# Editing a minibinder against an archaeal DUF424 protein

The target is a DUF424 domain-containing protein from a Thermoprotei archaeon.

Target sequence: MKNMCYVKVHEVRGEVVVSICDADLLGKKFKQGNIVIDFSSSFFGGKLMEIDQALALLEAATIASLFGENVINRAIEKGLLSKDAPIKVAGIPHVQLIR

Starting minibinder: RLRIYRSEDGNTLTFVFEDPDGDDPRELIARLNVDGDDVEFSILQPASSEDAIEELLEDLVEHKDRILAAARQ

Folding the sequences together gives this model.
Amino acid sequence: MKNMCYVKVHEVRGEVVVSICDADLLGKKFKQGNIVIDFSSSFFGGKLMEIDQALALLEAATIASLFGENVINRAIEKGLLSKDAPIKVAGIPHVQLIR
Amino acid sequence: RLRIYRSEDGNTLTFVFEDPDGDDPRELIARLNVDGDDVEFSILQPASSEDAIEELLEDLVEHKDRILAAARQ
Repeated sequence: MKNMCYVKVHEVRGEVVVSICDADLLGKKFKQGNIVIDFSSSFFGGKLMEIDQALALLEAATIASLFGENVINRAIEKGLLSKDAPIKVAGIPHVQLIR
Repeated sequence: RLRIYRSEDGNTLTFVFEDPDGDDPRELIARLNVDGDDVEFSILQPASSEDAIEELLEDLVEHKDRILAAARQ
């Protein structure tokens, strides 16, 4: 499961939005101060796939939302994401990519 | 109404969402990093305490061109 993630693709107003989160985050809710991240099935519950497969989808994404140490560490290893860009909320690193 | 402000050091953006009636505006603060054509954007302070991610993504879709313009200054 460490190599697995949930991927959901949304097409909205000409944007291709790809959300990727570590598989073990789905269905959980995290709070840090005023910040709440809810990994609800309705928004994040898509297709379960290997992280490398999910990261290949970023080529088509115009907006991407990445969550979790496994997804983000792998994205950094592949040069898709700057090492210092992610910020942790409740111990969970996250970043948005816009192009 | 959305206003976008970039910090003096260029490393953060503040998004101010103003209500039509002049109530207290909501503020989202993000750390900004530009890597080629990609803008990397991490939330430091959300505008809303509940549905922040979905709301953020909807705002990014609606205001993408303005956000990219501010980030690429």

All structures and binding effects here are model predictions, so experiments might tell a different story.

## Round 1

Problem: What do P46→A and I53→F do to binding?

Solution: Predicted binding improves, and this variant becomes the incumbent. On the binder's helix, I53 lies against target F44 and F67. F53 keeps F67 and reaches I35, I37 and H94, plausibly because a broad ring fills this largely hydrophobic patch better. At the end of the binder's fourth strand, A46 trades proline's contact with target I35 for a backbone hydrogen bond to N34. Either edit could contribute.

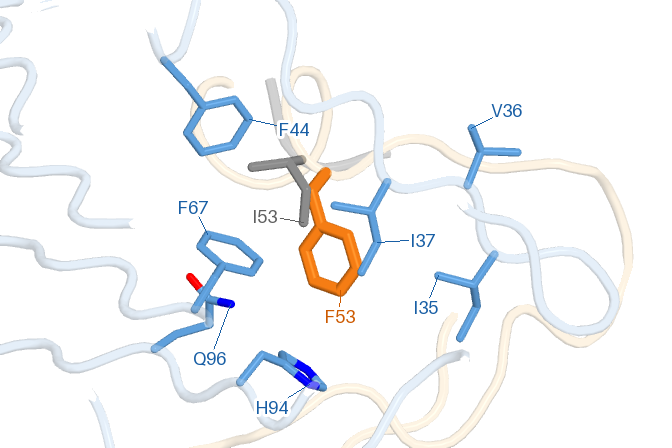
I53→F near target I35, I37, F67 and H94, with the old side chain gray, the new one orange and target residues blue. In every panel, a dashed line is a polar contact in that particular model; the text goes by what most predictions agree on, which may be fewer bonds.

## Round 2

Problem: With F41→W and D51→E, does the binder hold more tightly or more loosely than the incumbent?

Solution: Far more loosely, the model predicts. On the fourth strand, W41 keeps phenylalanine's contacts with target Q96 and I98, and loop residue E51 keeps its backbone bonds to target N34 and V36. Next door, however, binder E40 and S42 lose some contacts. The bulky tryptophan may disturb the strand, though the edits aren't separated.

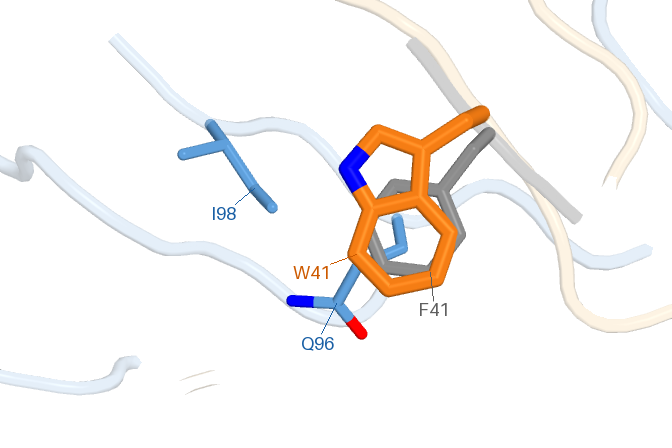
F41→W beside target Q96 and I98.

## Round 3

Problem: Do Q45→N and S49→N help, hurt or make no difference?

Solution: They are predicted to be neutral, so the incumbent stays. Before and after, binder position 45 only grazes target I35, and loop position 49 only grazes N34. Swapping polar residues at the fringe probably leaves little to gain or lose.

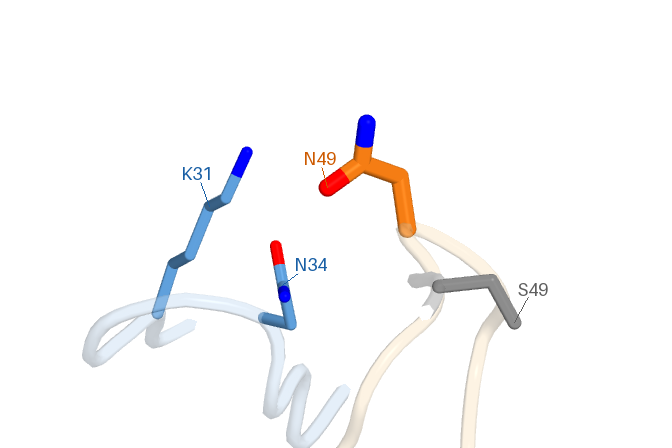
S49→N near target K31 and N34, with the old binder overlaid on the new pose.

## Round 4

Problem: Is the variant with L57→V and L68→H an improvement?

Solution: No, it's a large predicted step backward. Both positions are on the binder's helix. V57 keeps target F43 and exchanges S65 for V17. H68 still meets target I98 and adds R99, but puts a polar ring where leucine offered a hydrophobic partner. This pair alone can't tell us which edit is costly.

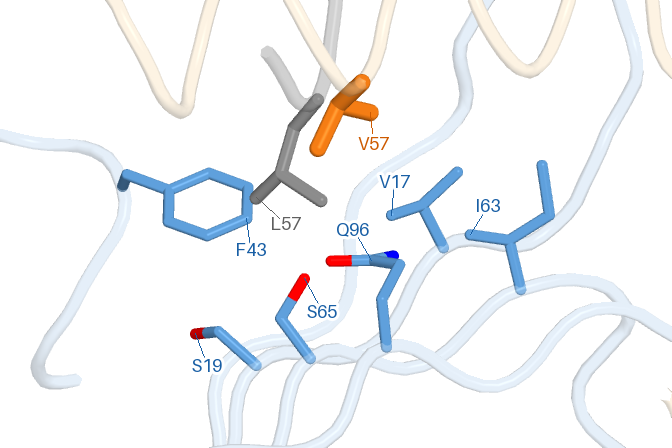
L57→V among target V17, F43 and S65.

## Round 5

Problem: How do E40→H and K64→Q affect binding?

Solution: Predicted binding falls sharply, and the model cannot place the binder reliably. In the incumbent, strand residue E40 hydrogen-bonds to target S82 and rests against A85 and L97. Helix residue K64 forms a salt bridge with target E15 and a hydrogen bond to the backbone of R99. Neutral glutamine cannot make that salt bridge, and histidine may fit poorly by S82, but both explanations are guesses.

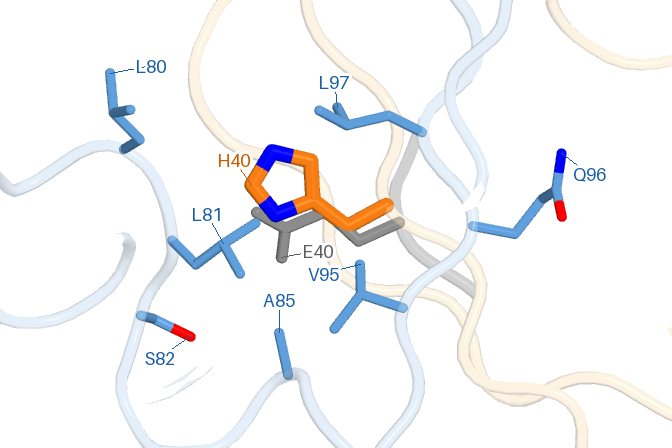
E40→H near target S82, A85 and L97.

## Round 6

Problem: Do D35→H and E62→W tighten or loosen the binder's hold?

Solution: Neither: predicted binding is about the same. Binder D35, on the third strand, and E62, on the helix, hardly reach the target. H35 now leans on target L81 and W62 on R13, while a few contacts fade elsewhere. Extra contact at the rim doesn't automatically pay, and the incumbent stays.

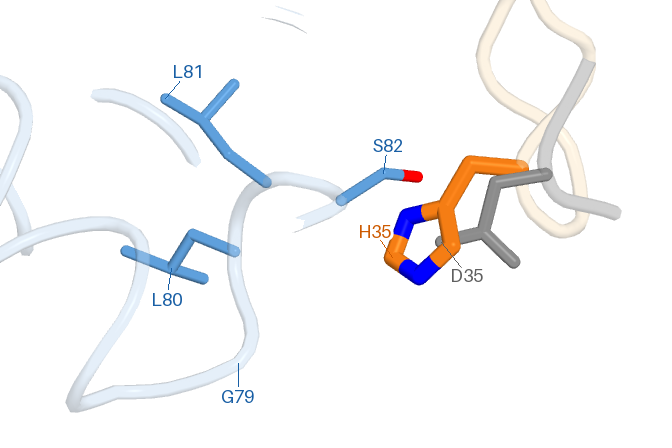
D35→H near target L81 and S82.

## Round 7

Problem: Are S48→A and L57→K helpful, harmful or neutral?

Solution: They hurt badly in the prediction, which yields no trustworthy pose. Binder loop residue S48 only brushes target N34, whereas L57 sits against F43 and S65. The likelier culprit is lysine, which would bring a charge onto a largely hydrophobic surface.

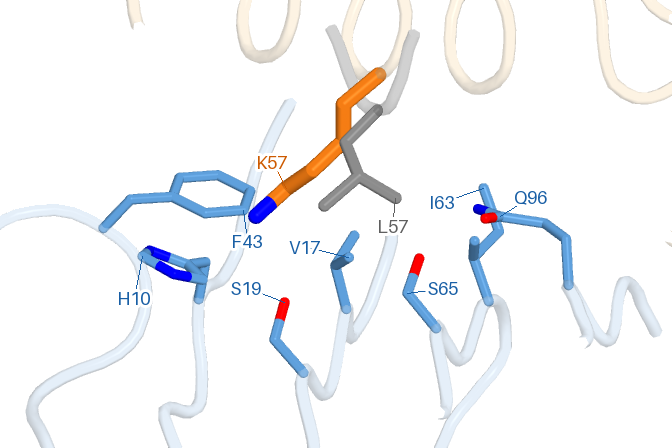
L57→K among target V17, F43, I63 and S65.

## Round 8

Problem: Do F41→A and E50→S improve on the incumbent?

Solution: No, the model ranks them far lower. Binder A41 keeps the backbone bond to target Q96 but is too short to rest on Q96 and I98 as the ring does. In the loop, S50 gives up glutamate's salt bridge to target K31 and its contact with V36. Binder R31 also loses several contacts. Backbone pairing alone seems insufficient at 41, though the loop edit may share the blame.

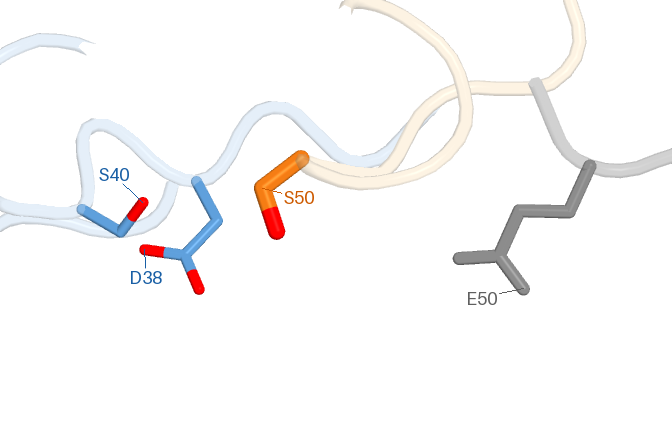
E50→S near target D38 and S40, with the old binder overlaid on the new pose.

## Round 9

Problem: What is the effect of A47→V with L57→M?

Solution: Predicted binding is essentially unaltered, and neither edit is kept. Binder M57 retains target F43 and meets V17 in place of S65. In the loop, V47 gains a backbone hydrogen bond to target N34, which alanine scarcely reaches. Flexible, nonpolar methionine looks like a reasonable substitute for leucine here.

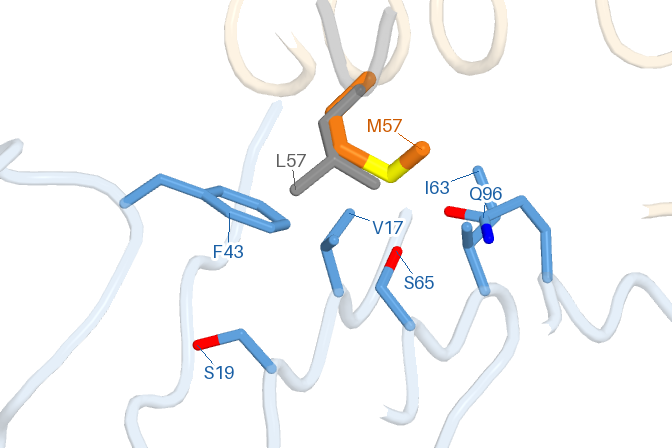
L57→M among target V17, F43 and S65.

## Round 10

Problem: Does the variant with R31→K and F41→L bind more tightly or more loosely?

Solution: More tightly, by prediction, and it becomes the incumbent. On the binder's third strand, K31 keeps arginine's hydrogen bond to the backbone of target D84 and its contact with I87, but drops the bonds to A85 and P86. L41 keeps the backbone bond to target Q96, while its side chain now rests only on I98.

Nearby, binder V39 gains contact with target I98, and E40 with L81. Leucine may let the strand settle better, but neither edit is tested alone. The salt bridge from binder E50 to target K31 disappears, so it seems dispensable.

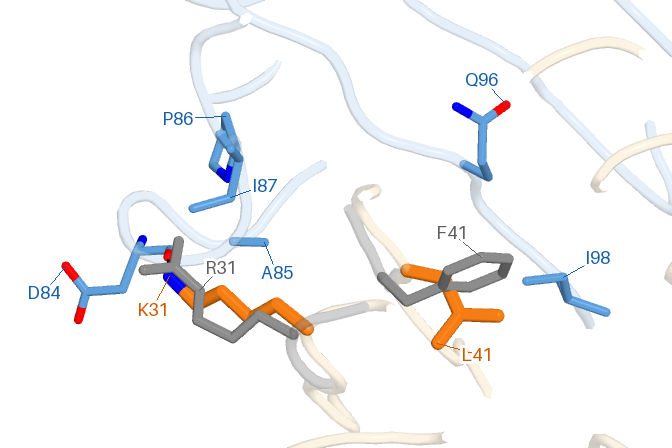
R31→K and F41→L with target D84, A85, P86, I87, Q96 and I98.

## Round 11

Problem: Do D37→M and L41→E help, hurt or change nothing?

Solution: The predicted harm is large, and no dependable pose emerges. Binder loop residue D37 lies at the fringe, near target I98 and R99, while L41 rests directly on I98. Forcing a carboxylate against that hydrocarbon side chain is the more plausible cause.

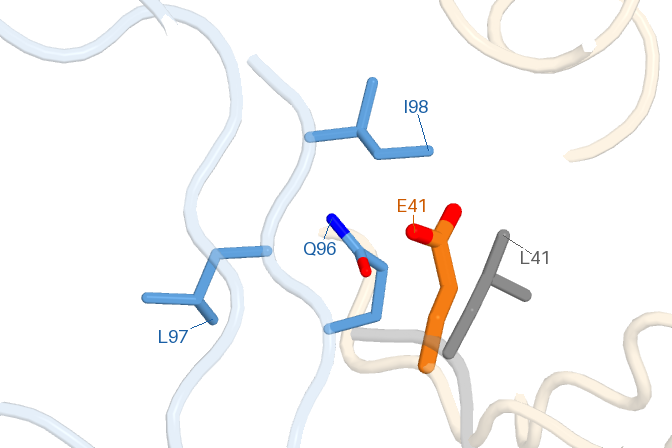
L41→E beside target Q96, L97 and I98.

## Round 12

Problem: Are E40→F and A52→P a step forward?

Solution: No, they are predicted to be on par, and the incumbent stays. Binder F40 loses the hydrogen bonds to target S82, but keeps L81, A85 and L97 and adds V95. At the start of the helix, P52 meets target I35 and V36, where alanine has no lasting contact. New hydrophobic contact may offset the lost polar bonds.

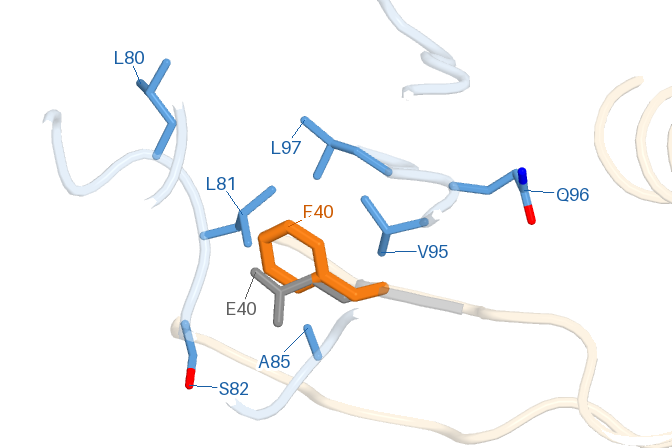
E40→F among target L81, A85, V95 and L97.

## Round 13

Problem: What happens to binding with E40→D and L44→Y?

Solution: The model predicts a steep drop. Binder D40 keeps only target L97, losing L81, A85 and the hydrogen bonds to S82. Further along the strand, Y44 touches target I87 just as leucine does, while binder S42 loses its hold on H94. Aspartate has glutamate's charge but less reach, which may explain the loss, although tyrosine's bulk could matter too.

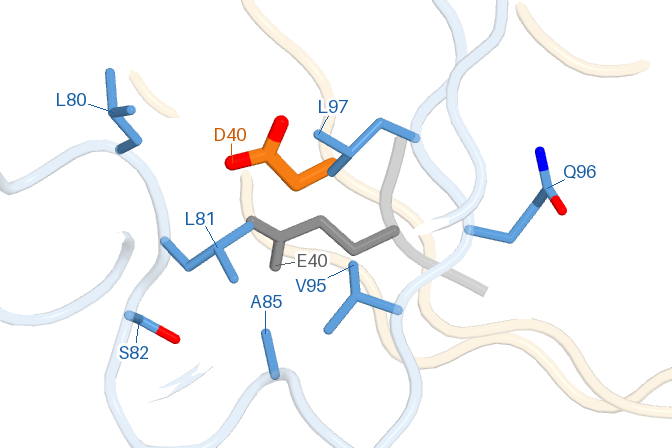
E40→D near target L81, S82, A85 and L97.

## Round 14

Problem: Is binding tighter or looser with I43→L and L57→V?

Solution: Neither; the variant is expected to bind about as well, so the incumbent stays. Binder L43 keeps the backbone bond to target H94 and adds contact with I35. V57 meets target V17 and F43, as leucine does. Valine's acceptability here casts suspicion on L68→H in round 4, though the incumbent and the accompanying edit both differ.

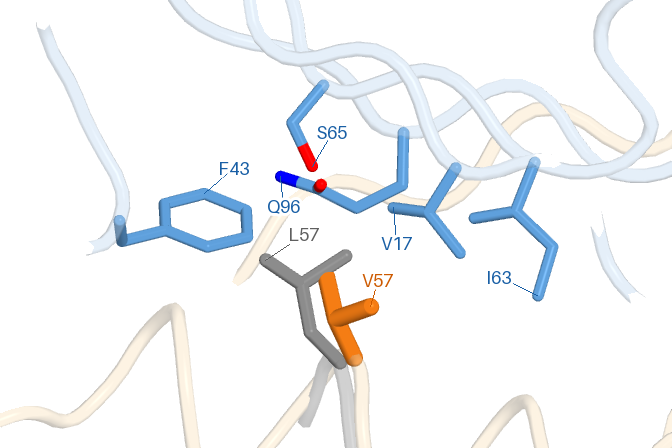
L57→V beside target V17 and F43.

## Round 15

Problem: Do N33→V and V39→L come out helpful, harmful or neutral?

Solution: Neutral in the model, and neither is carried forward. On the binder's third strand, V33 exchanges a hydrogen bond to target S82 for contact with A85, perhaps an even trade. L39 preserves valine's backbone pairing and side-chain contact with target I98.

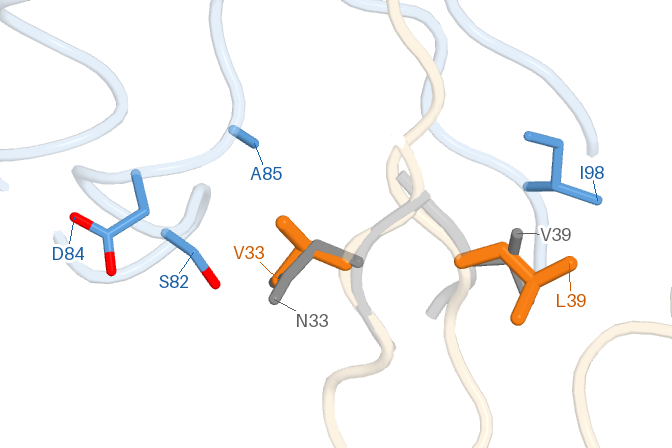
V39→L and N33→V with target S82, D84, A85 and I98.

## Round 16

Problem: Does S42→R with L57→H beat the incumbent?

Solution: No, it's a major predicted setback. Small binder S42 hydrogen-bonds to the backbone of target A85 and H94. R42 instead bonds to S82 and forms a salt bridge with D84, while binder K31 loses D84 and I87. H57 still meets target V17 and F43, but is more polar than leucine. Arginine may crowd its neighbor, histidine may suit the hydrophobic patch poorly, or both.

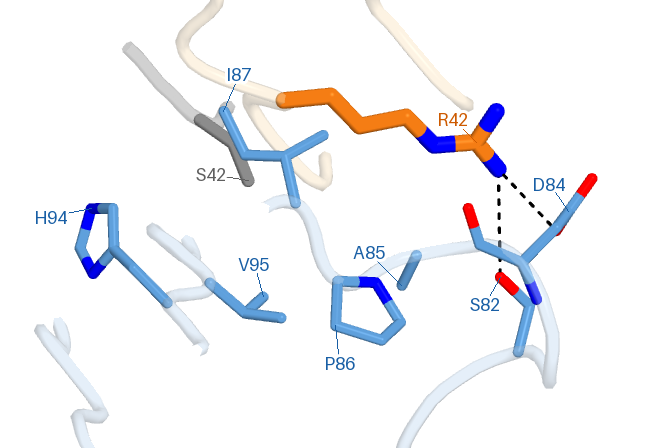
S42→R among target S82, D84, A85, I87 and H94.

## Round 17

Problem: How does binding respond to V39→L and E50→L?

Solution: It is predicted to weaken greatly, so the incumbent stays. Binder L39 again keeps its contacts with target I98. Loop residue E50 only skims target N34, and L50 only skims N34, I35 and V36. Elsewhere, binder S42 and I43 lose contacts with target H94. Since V39→L is tolerated in round 15, E50→L is the stronger suspect, though its own contacts don't explain why.

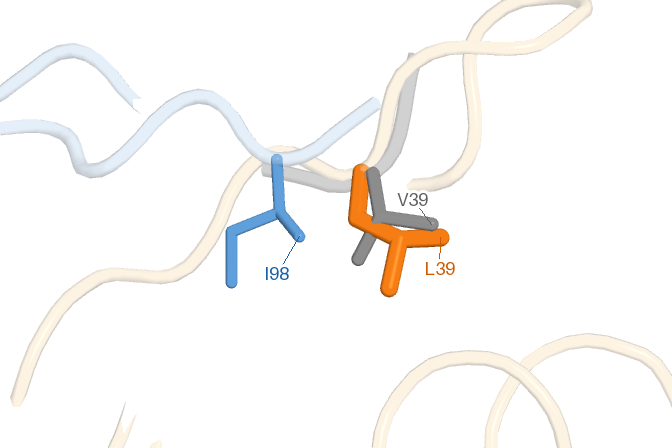
V39→L beside target I98.

## The final design

The best design comes from round 10 and carries R31→K, F41→L, P46→A and I53→F. It has a confidently modelled interface and is predicted to bind far better than the start.

Final sequence: RLRIYRSEDGNTLTFVFEDPDGDDPRELIAKLNVDGDDVELSILQAASSEDAFEELLEDLVEHKDRILAAARQ

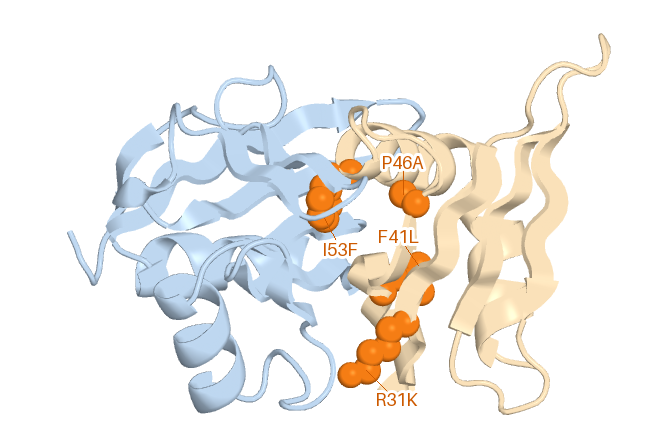
The final complex, with the target pale blue, the binder pale orange and the side chains that differ from the start as orange spheres.

## What this target wants

The predictions favor a binder strand, residues 39–43, hydrogen-bonded along target H94, Q96 and I98. Position 41 does best with a medium hydrophobic side chain like leucine, while variants with alanine, tryptophan or glutamate fare poorly. Position 40 seems to need glutamate's reach to target S82 or phenylalanine's hydrophobic contact; variants with aspartate or histidine fall well behind. Small serine suits 42, and lysine at 31 reaches the backbone of target D84.

On the helix, the model favors phenylalanine at 53, against target I35, I37, F67 and H94, and a nonpolar leucine, methionine or valine at 57, against V17 and F43. It also supports keeping binder K64 beside target E15, L68 on target I98, and glutamate at loop position 50.

Above all, the predictions argue against charged or polar side chains on the hydrophobic patches, and against expecting much from added contacts at the rim. Because every edit is tested in a pair, each of these preferences remains an inference.